# Tuning an antibody interface against a DUF2913 protein

The target is a DUF2913 family protein from the Klebsiella/Raoultella group.

Target sequence: MNNSRPDINHQQKMADTEHFLWCALIALHLSRIDGKTPSPLMEHIFLQNWLVTAKKQRRFPQTVAKDIDYLIQLSRDLGPSAKLGQRLDTLWKTSIIRPQEDSPLSRLTRVIRILKCQGWSDITLKQRSWTAVKHVDINTEAPAIFILGIDLVECFSDAGDLTKSMDILSTGDADILFNAFKTEGLTIKMHPKKQSYFTIEN

Starting Fv, numbered sequentially per chain (H: heavy, L: light; target residues go unprefixed): VH: QVQLVESGGGVVQPGRSLRLSCAASGFTFEYYWMHWVRQAPGKGLEWVALIREDPSKKYYSDSVKGRFTISRDNSKNTLYLQLKSLRPDDTAVYYCVGDLPLSAFYGETHWGQGTLVTVSS VL: DIQMTQSPSSLSASIGDRVTITCRASRHISDDLNWYQHKPGRAPKLLIYEASYSAAGVPSRFSGSGSGTDFTFTISSLQPEDFATYYCQQTYSDRYAFGGGTKVDIK

Predicted structure:
């Protein structure tokens, strides 16, 4: 690592901040779906713990490290009065320019963002590599979702509709995977004989 | 649109008091750290005071500590500065400033146009 | 309080010149340093935050560098609209402080 700070423009910092805020809101949403945050106090504790964990694990670029520290301190100073969920939502809306698209393809993109917020990697494979991993047990240091690149073209229409079922591979926790897809209204099924394989149903 | 409008400036004699107000609109006031910054004639900018989102967290420059009191009313979107025991060297334009302490939002730092306080006999 | 020593206090420069302004903190302030431009009759304008990030809409000729106690602000090619007073500001402590300012005048 060099001794000088890399030049980072404001646009990259804004993009990193938008991603961080999005991930926090998704985490809160998932906790609500799981029934873990039924009250404002439980939401506060959840978000505070999520922020502390995100810092400890270095889950986000250094460009947002001070922002994470600020939010942790704010959560301690104000407790539930910080209204962290509402605050994060307002800040996120301020950081973006346009409404989100709502197609099955855009939903899949958001599933991938959800998984990346939870520490997953996304890996797009060419056919040759896909065929190779299909026949062997794969192991990854971090949880990952694998997608066959041509399927993004062949399984989705130009409008982003899912026109045929699409296979994916996962080395991560199946419950996390199912919850992420459920959040975006996409249905997946586990392959009956290969526990790392799932199908996105049209 | 964002606005910060200061008021309460004027001409006062040494030893007297003034209360400055800053009315905020166009942004979520309660999320912001609020400051007073002043500039004496022919001098540079001087930070005066800060109040955080937690209104009990207040900070002052040494030049005003013990004499000035910063406060805020989030229900009225208003920042205040109570100036007591005024001295001629408190003569300045006083600016209301709000910043969102998330670094990517530093373009969200807002400045008022200032209100003039003149302390003279 | 953290003292901010800014130099020079003034300078004269021609259009197209490179202008360099320095700011020294009395204690370590990490990269918690802003640079402001202030023109008479207007509110100060934030140019650089966290020592080196350009604020939104700020021309690329403005840059900042440094960390710890020693910081530099540079205008790579001075333009007519850049004649102003420039201030550094530390935000490391809860008791902020500006430098004394640098007035940039036409030579």
């Amino acid at each position: 690592m060099n001794n000088s700070r890399p030049d980072i423009n404001h646009q990259q910092k804004m993009a990193d901040t938008e991603h961080f805020l999005w991930c926090a809101l998704i985490a809160l949403h998932l906790s609500r779906i799981d029934g873990k945050t039924p009250s404002p106090l439980m939401e506060h504790i959840f978000l505070q713990n999520w922020l502390v964990t995100a810092k400890k694990q270095r889950r986000f670029p250094q460009t947002v490290a001070k922002d994470i520290d600020y939010l942790i301190q704010l959560s301690r100073d104000l407790g539930p009065s910080a209204k962290l969920g509402q605050r994060l939502d307002t800040l996120w809306k301020t950081s973006i320019i346009r409404p989100q698209e709502d197609s099955p393809l855009s939903r899949l993109t958001r599933v991938i963002r959800i998984l990346k917020c939870q520490g997953w990697s996304d890996i797009t494979l060419k056919q040759r590599s896909w065929t190779a991993v299909k026949h062997v047990d794969i192991n990854t240091e971090a949880p990952a979702i694998f997608i066959l690149g041509i399927d993004l073209v062949e399984c989705f229409s130009d409008a982003g509709d899912l026109t045929k079922s699409m296979d994916i591979l996962s080395t991560g926790d199946a419950d996390i995977l199912f919850n992420a897809f459920k959040t975006e209204g996409l249905t997946i099924k586990m392959h009956p004989k290969k526990q790392s394989y799932f199908t996105i149903e049209n | 649109q964002v606005q910060l409008v200061e008021s309460g400036g004027g001409v006062v004699q040494p030893g007297r008091s003034l209360r400055l107000s800053c009315a905020a609109s166009g942004f979520t006031f309660e999320y912001y750290w609020m400051h007073w910054v002043r500039q004496a004639p022919g001098k540079g900018l001087e930070w005066v005071a800060l109040i955080r989102e937690d209104p009990s967290k207040k900070y002052y420059s040494d030049s005003v500590k013990g004499r000035f009191t910063i406060s805020r009313d989030n229900s009225k979107n208003t920042l205040y500065l109570q100036l007591k025991s005024l001295r001629p060297d408190d003569t300045a334009v006083y600016y209301c400033v709000g910043d969102l302490p998330l670094s990517a939002f530093y373009g969200e730092t807002h400045w008022g146009q200032g209100t003039l306080v003149t302390v003279s006999s | 309080d953290i003292q901010m020593t800014q130099s020079p206090s003034s300078l004269s420069a021609s259009i197209g010149d490179r202008v360099t302004i320095t700011c020294r903190a009395s204690r370590h302030i990490s990269d918690d340093l802003n640079w402001y431009q202030h023109k008479p009759g207007r509110a100060p304008k934030l140019l650089i935050y966290e020592a080196s990030y350009s604020a939104a809409g700020v021309p690329s000729r403005f840059s900042g560098s440094g960390s710890g106690t020693d910081f530099t602000f540079t205008i790579s090619s001075l333009q007519p609209e850049d004649f102003a007073t420039y201030y550094c500001q530390q935000t490391y402590s809860d008791r902020y402080a500006f430098g004394g300012g640098t007035k940039v005048d036409i030579k």

All structures and binding effects here are computed estimates, untested by experiment.

## The heavy-chain loops and their light-chain neighbors

Q: In CDR-H1, H:Tyr31 rests against Arg87 and Thr90; in CDR-L1, L:Asp32 forms a salt bridge with Lys66. Should I prioritize H:Tyr31Phe + L:Asp32Glu?

A: Yes, predicted binding rises, and this mutant becomes the template, the running best. H:Phe31 adds Gln86, L:Glu32 keeps its bridge, and new bridges join H:Glu30 to Lys83 and H:Glu53 to Arg87. Shedding the hydroxyl may let the ring settle closer.

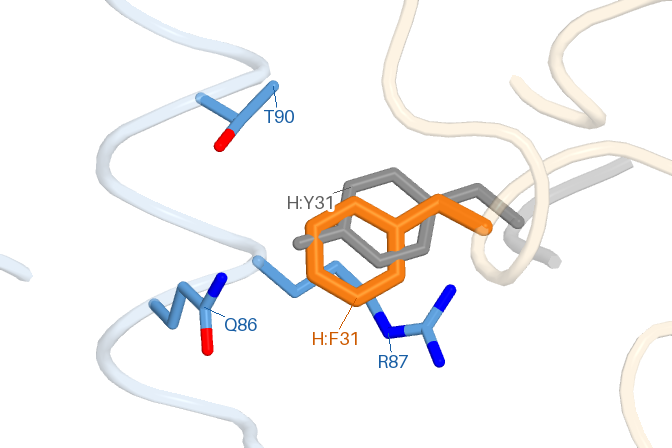
H:Tyr31Phe beside Gln86, Arg87 and Thr90, with the old side chain gray, the new orange and target residues blue. The close-ups each come from a single predicted structure, whose polar contacts are dashed; some don't hold up in repeat predictions, and the text doesn't count them.

Q: In CDR-H3, H:Ala104 touches Lys13, Met14 and Thr17, while H:Phe105 meets Met14, Thr17, Leu91, Thr94 and Ser95. Does H:Ala104Val + H:Phe105Tyr bind more tightly or more loosely than the template?

A: More loosely, by prediction. Valine keeps alanine's partners; tyrosine hydrogen-bonds to the Leu91 backbone but leaves Met14 and Thr17. A hydroxyl may sit poorly in this partly nonpolar patch.

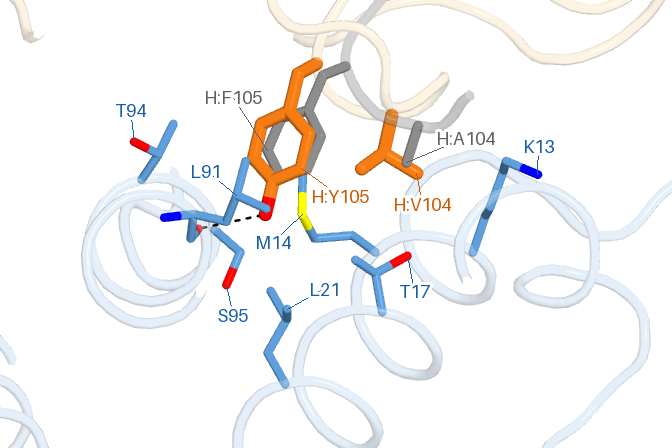
H:Ala104Val + H:Phe105Tyr near Lys13, Met14, Thr17 and Leu91.

Q: H:Phe105 spans Met14 and Leu91, and L:Ala56 in CDR-L2 grazes His10. Before I order H:Phe105His + L:Ala56Leu, does it hurt binding?

A: Yes, modeled binding suffers. Histidine retains only Leu91 and Thr94, and leucine still just grazes His10. The smaller, more polar ring probably fills the site less well.

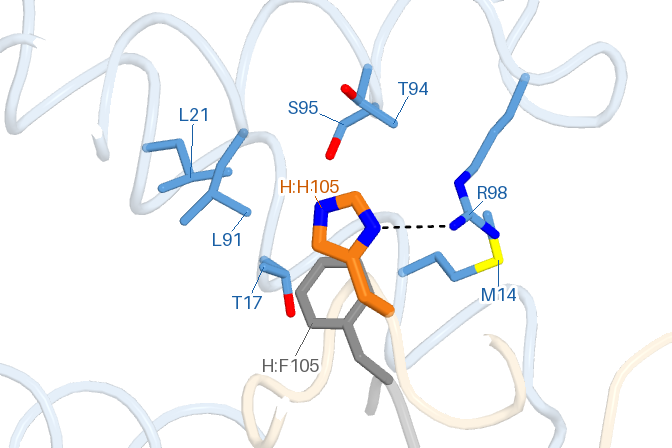
H:Phe105His among Met14, Thr17, Leu91 and Thr94.

Q: H:Glu53 in CDR-H2 hydrogen-bonds to Tyr70, touches Leu74 and pairs with Arg87; H:Leu102 in CDR-H3 contacts Asp67, Tyr70 and Leu91. Does H:Glu53Ala + H:Leu102Asn deserve priority?

A: No, predicted binding falls sharply. Alanine scarcely reaches Tyr70 or Arg87, and asparagine loses Tyr70. H:Trp33 gains a hydrogen bond to Tyr70, apparently too little to replace the lost bridge and nonpolar packing.

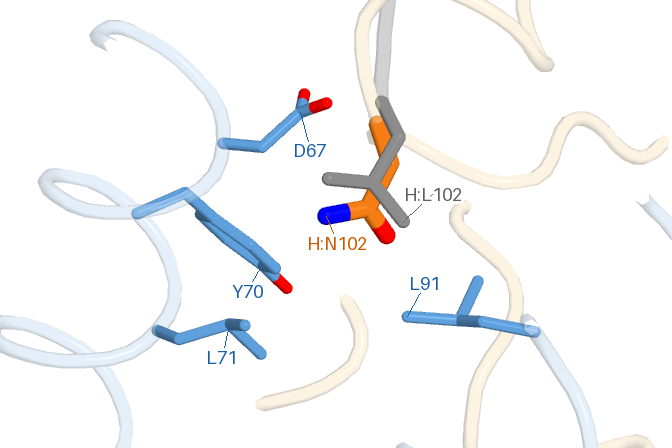
H:Leu102Asn with Asp67, Tyr70, Leu71 and Leu91.

Q: H:Phe31 lies against Gln86, Arg87 and Thr90, and L:Asp31 in CDR-L1 pairs with Lys66. Would H:Phe31Asp + L:Asp31Tyr tighten or loosen binding?

A: It loosens it greatly in the model. H:Asp31 bridges to Arg87 but gives up Gln86 and Thr90, while L:Tyr31 trades the Lys66 bridge for contact with Arg5. The new charge pair seemingly cannot repay these losses.

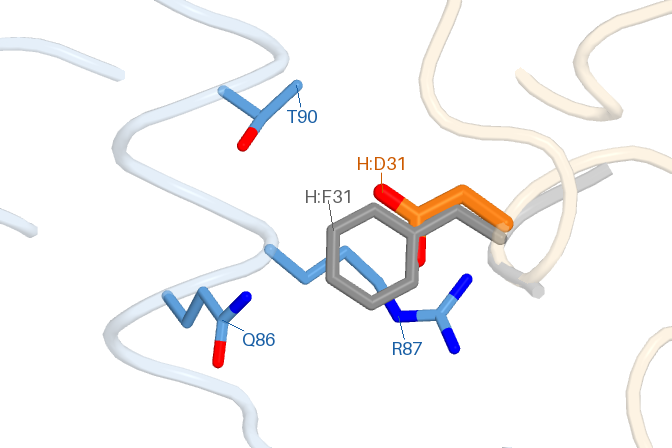
H:Phe31Asp beside Gln86, Arg87 and Thr90.

Q: H:Leu100 in CDR-H3 touches Leu91, and L:Ser54 in CDR-L2 skims Asp7 and His10. Does H:Leu100Phe + L:Ser54Tyr hurt?

A: Yes, binding is expected to suffer. Phenylalanine finds no new partner and L:Tyr54 makes a backbone hydrogen bond to His10, but the H:Glu53 bridge to Arg87 and the H:Phe105 contact with Met14 disappear. The added bulk may displace neighbors.

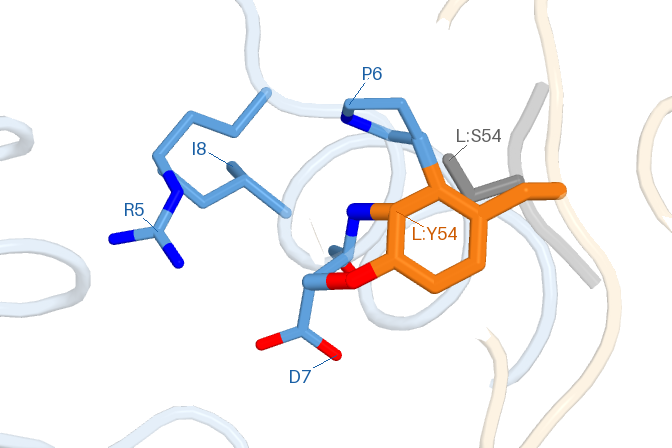
L:Ser54Tyr near Arg5, Pro6, Asp7 and Ile8, with the old binder overlaid on the new pose.

## Around the target's helices

Q: Within CDR-H3, H:Leu102 meets Asp67, Tyr70 and Leu91, while H:Glu108 has no consistent target partner. Should I prioritize H:Leu102Phe + H:Glu108Lys?

A: Yes, computed binding rises, making this the template. Phenylalanine keeps those contacts and adds Thr17, Leu21 and Leu71, plausibly filling a hydrophobic hollow between helices. Lysine reaches Thr94 and hydrogen-bonds to the Ile97 backbone, so either swap may contribute.

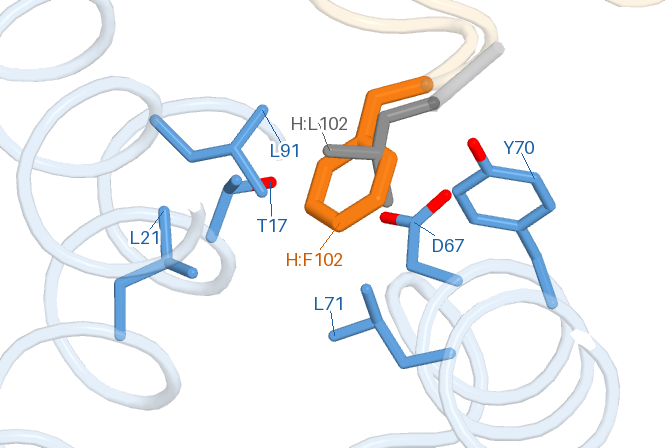
H:Leu102Phe among Thr17, Leu21, Tyr70, Leu71 and Leu91.

Q: H:Asp54 in CDR-H2 leans on Leu78; L:Thr91 in CDR-L3 makes no lasting target contact. Does H:Asp54Asn + L:Thr91Asp bind more tightly or more loosely?

A: More loosely, the prediction says. Asparagine keeps Leu78, aspartate finds no partner, and H:Phe31 loses a backbone hydrogen bond to Arg87. The contacts offer no clear explanation.

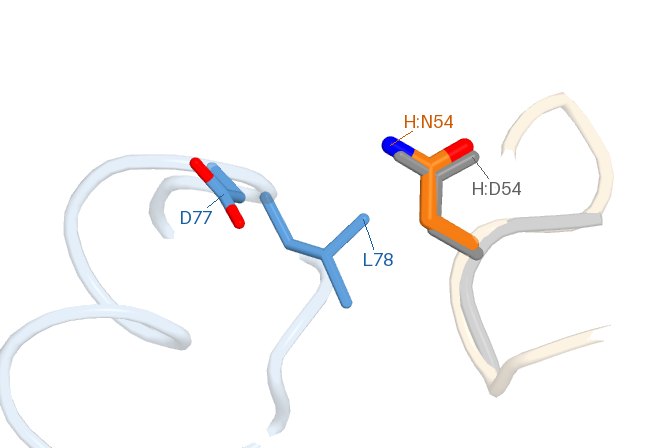
H:Asp54Asn beside Asp77 and Leu78.

Q: H:Phe31 now touches Lys83, Gln86, Arg87 and Thr90, and L:Glu50 in CDR-L2 pairs with Lys13. Would H:Phe31Tyr + L:Glu50Asp harm binding?

A: Yes, predicted binding suffers badly. Tyrosine keeps only Arg87 and Thr90, and H:Glu30 loses its Lys83 bridge. Aspartate pairs with both Lys13 and Lys66, but H:Ser103 and H:Ala104 lose their Lys13 contacts. This fits a preference for phenylalanine at H:31 without isolating it.

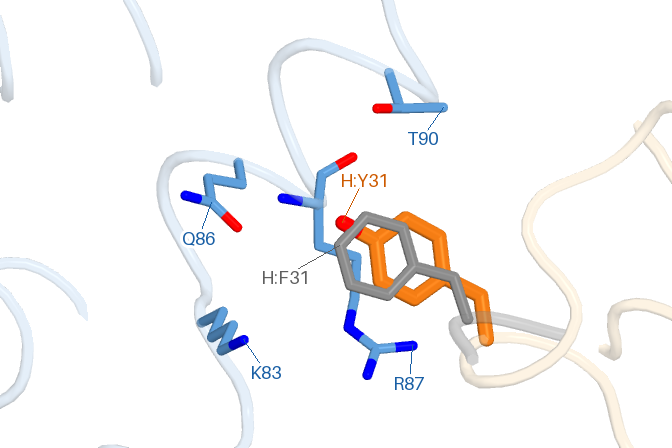
H:Phe31Tyr with Lys83, Gln86, Arg87 and Thr90.

Q: H:Glu30 in CDR-H1 bridges to Lys83, and H:Ala104 touches Lys13 and Met14. Is H:Glu30Asp + H:Ala104Pro worth prioritizing?

A: No, modeled binding falls steeply. The bridge survives and proline adds Thr17, which H:Phe105 loses. Proline may strain CDR-H3, though the contacts hardly explain so large a drop.

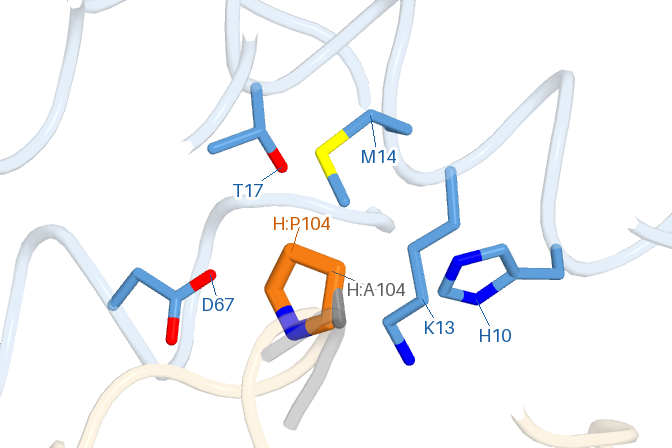
H:Ala104Pro near Lys13, Met14 and Thr17.

## Near Lys13, Met14 and Lys66

Q: H:Ser103 in CDR-H3 hydrogen-bonds to Lys13, which also pairs with L:Glu50. Is H:Ser103Arg + L:Glu50Ala tighter or looser than the template?

A: Looser, as computed. Arginine lands beside the likewise positive Lys66, alanine touches His10, and the binder shifts. L:Asp31 and L:Glu32 both lose their Lys66 bridges, the former switching to Lys13. Adding a positive charge while removing a negative one probably suits these lysines poorly.

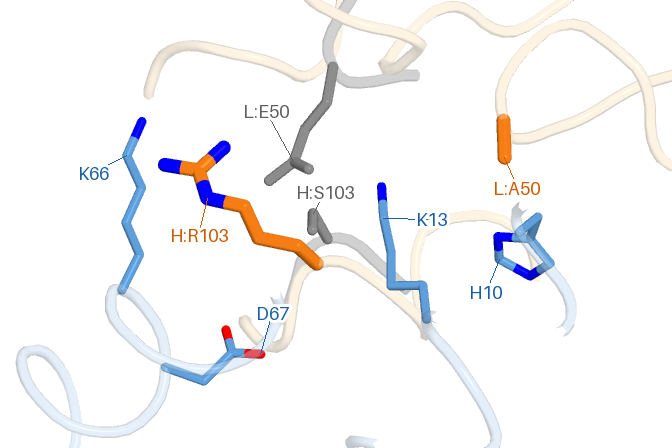
H:Ser103Arg + L:Glu50Ala with His10, Lys13, Lys66 and Asp67.

Q: H:Phe105 contacts Met14, Thr17, Leu91, Thr94 and Ser95, and L:Ala56 now touches Pro99. Before I order H:Phe105Tyr + L:Ala56Val, does it hurt?

A: Yes, the predicted loss is large. Tyrosine hydrogen-bonds to Ser95 and the Leu91 backbone but again abandons Met14 and Thr17; valine leaves Pro99 and only brushes His10. Packing across the helices seems to matter more than these extra bonds.

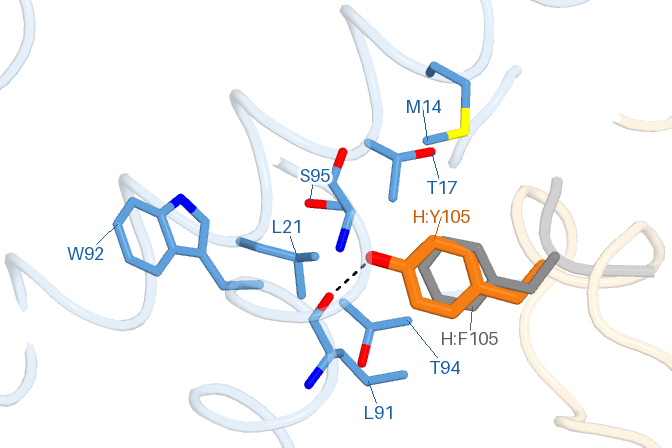
H:Phe105Tyr among Met14, Thr17, Leu91 and Ser95.

Q: H:Asp99 in CDR-H3 has no regular target contact, and L:Glu32 lies against Lys66 in a salt bridge. Should I prioritize H:Asp99Arg + L:Glu32Asp?

A: Yes, expected binding rises, and this becomes the template. Arginine also lacks a target partner, the restored aspartate holds Lys66, and H:Glu53 regains its Arg87 bridge. An indirect effect on loop shape is possible, but the contacts leave the cause uncertain.

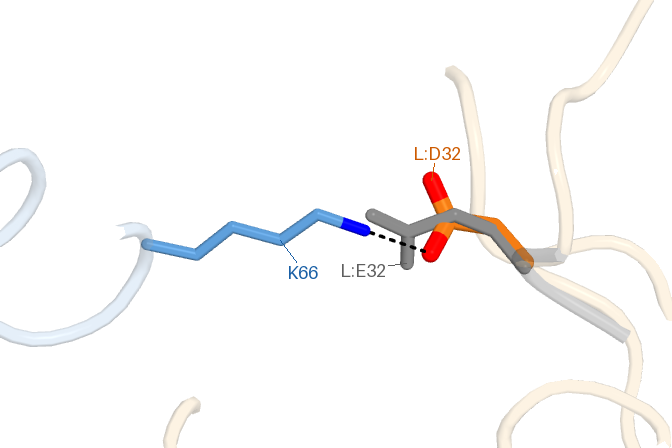
L:Glu32Asp beside Lys66, with the old binder overlaid on the new pose.

Q: H:Ser103 bonds to Lys13, while L:Ser52 in CDR-L2 has no stable target partner. Does H:Ser103Trp + L:Ser52Tyr bind more tightly or more loosely?

A: Far more loosely in the model. Tryptophan forfeits the Lys13 bond, lies against Lys66 and makes a backbone hydrogen bond to Asp67; tyrosine merely skims Pro6. L:Asp31 loses its Lys66 bridge, suggesting that the bulky indole crowds that lysine.

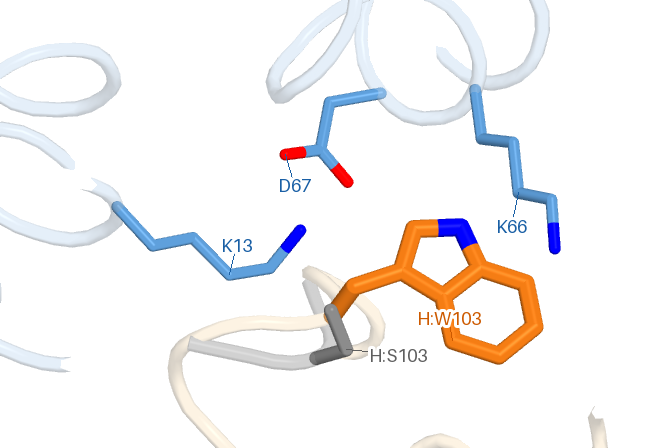
H:Ser103Trp with Lys13, Lys66 and Asp67.

## The light-chain framework and the heavy-chain rim

Q: H:Asp54 touches Leu78, and framework residue L:Tyr49 hydrogen-bonds to His10 while resting against it and Lys13. Does H:Asp54Ser + L:Tyr49Gly hurt?

A: Yes, computed binding suffers. Serine keeps Leu78, but glycine loses both of tyrosine's partners, which is the likelier cost.

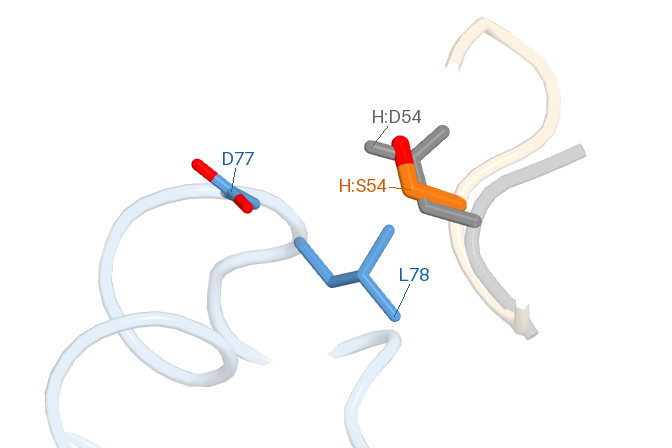
H:Asp54Ser beside Asp77 and Leu78.

Q: H:Glu30 pairs with Lys83, and L:Tyr49 holds His10 and Lys13. Should H:Glu30Gly + L:Tyr49Asn get priority?

A: No, predicted binding falls. Glycine loses the bridge, and asparagine only grazes Lys13, presumably too short to replace the ring. Either loss could matter.

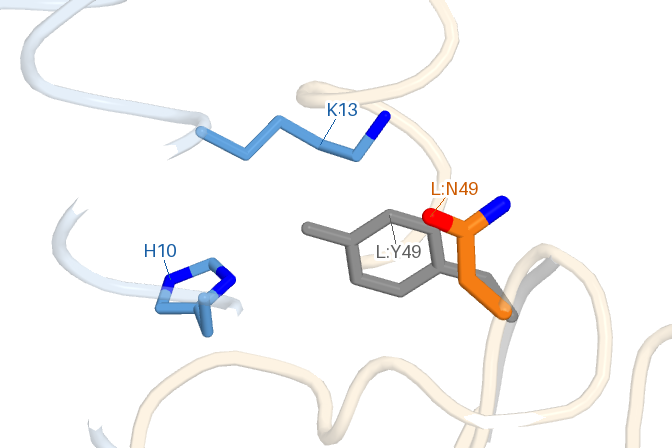
L:Tyr49Asn near His10 and Lys13.

## The whole interface

The best design carries H:Tyr31Phe + H:Asp99Arg + H:Leu102Phe + H:Glu108Lys, with L:32 back at its original aspartate. It is predicted to bind far better than the start, with a confidently modeled interface.

Final design: VH: QVQLVESGGGVVQPGRSLRLSCAASGFTFEFYWMHWVRQAPGKGLEWVALIREDPSKKYYSDSVKGRFTISRDNSKNTLYLQLKSLRPDDTAVYYCVGRLPFSAFYGKTHWGQGTLVTVSS VL: DIQMTQSPSSLSASIGDRVTITCRASRHISDDLNWYQHKPGRAPKLLIYEASYSAAGVPSRFSGSGSGTDFTFTISSLQPEDFATYYCQQTYSDRYAFGGGTKVDIK

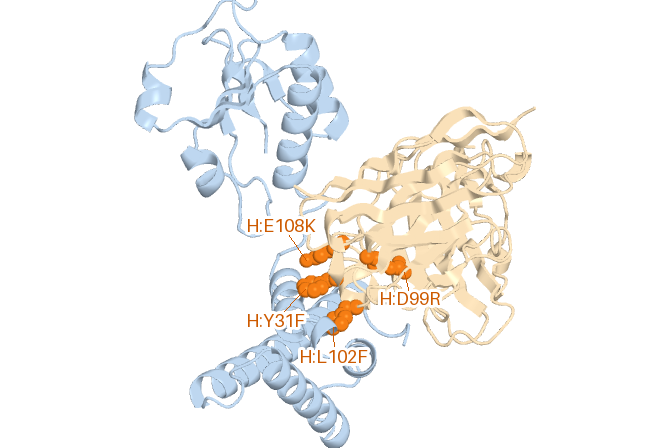
The final complex, with the target pale blue, the binder pale orange and side chains that differ from the start as orange spheres.

Because swaps come in pairs, preferences at single positions are inferences. The predictions favor phenylalanine at H:102 and H:105, spanning the helical surface from Thr17 to Leu91, and at H:31 against Gln86, Arg87 and Thr90. Around these rings they favor acids facing the target's positive charges: H:Glu30 for Lys83, H:Glu53 for Arg87, L:Asp31 and L:Asp32 for Lys66, and L:Glu50 for Lys13. They also favor small residues at H:103 and H:104 and tyrosine at L:49, and they accommodate basic residues at H:99 and H:108.

The predictions argue against polar replacements for the three phenylalanines, bulk or positive charge at H:103, proline at H:104, and trimming away the side chains that hold His10, Lys13 and Arg87.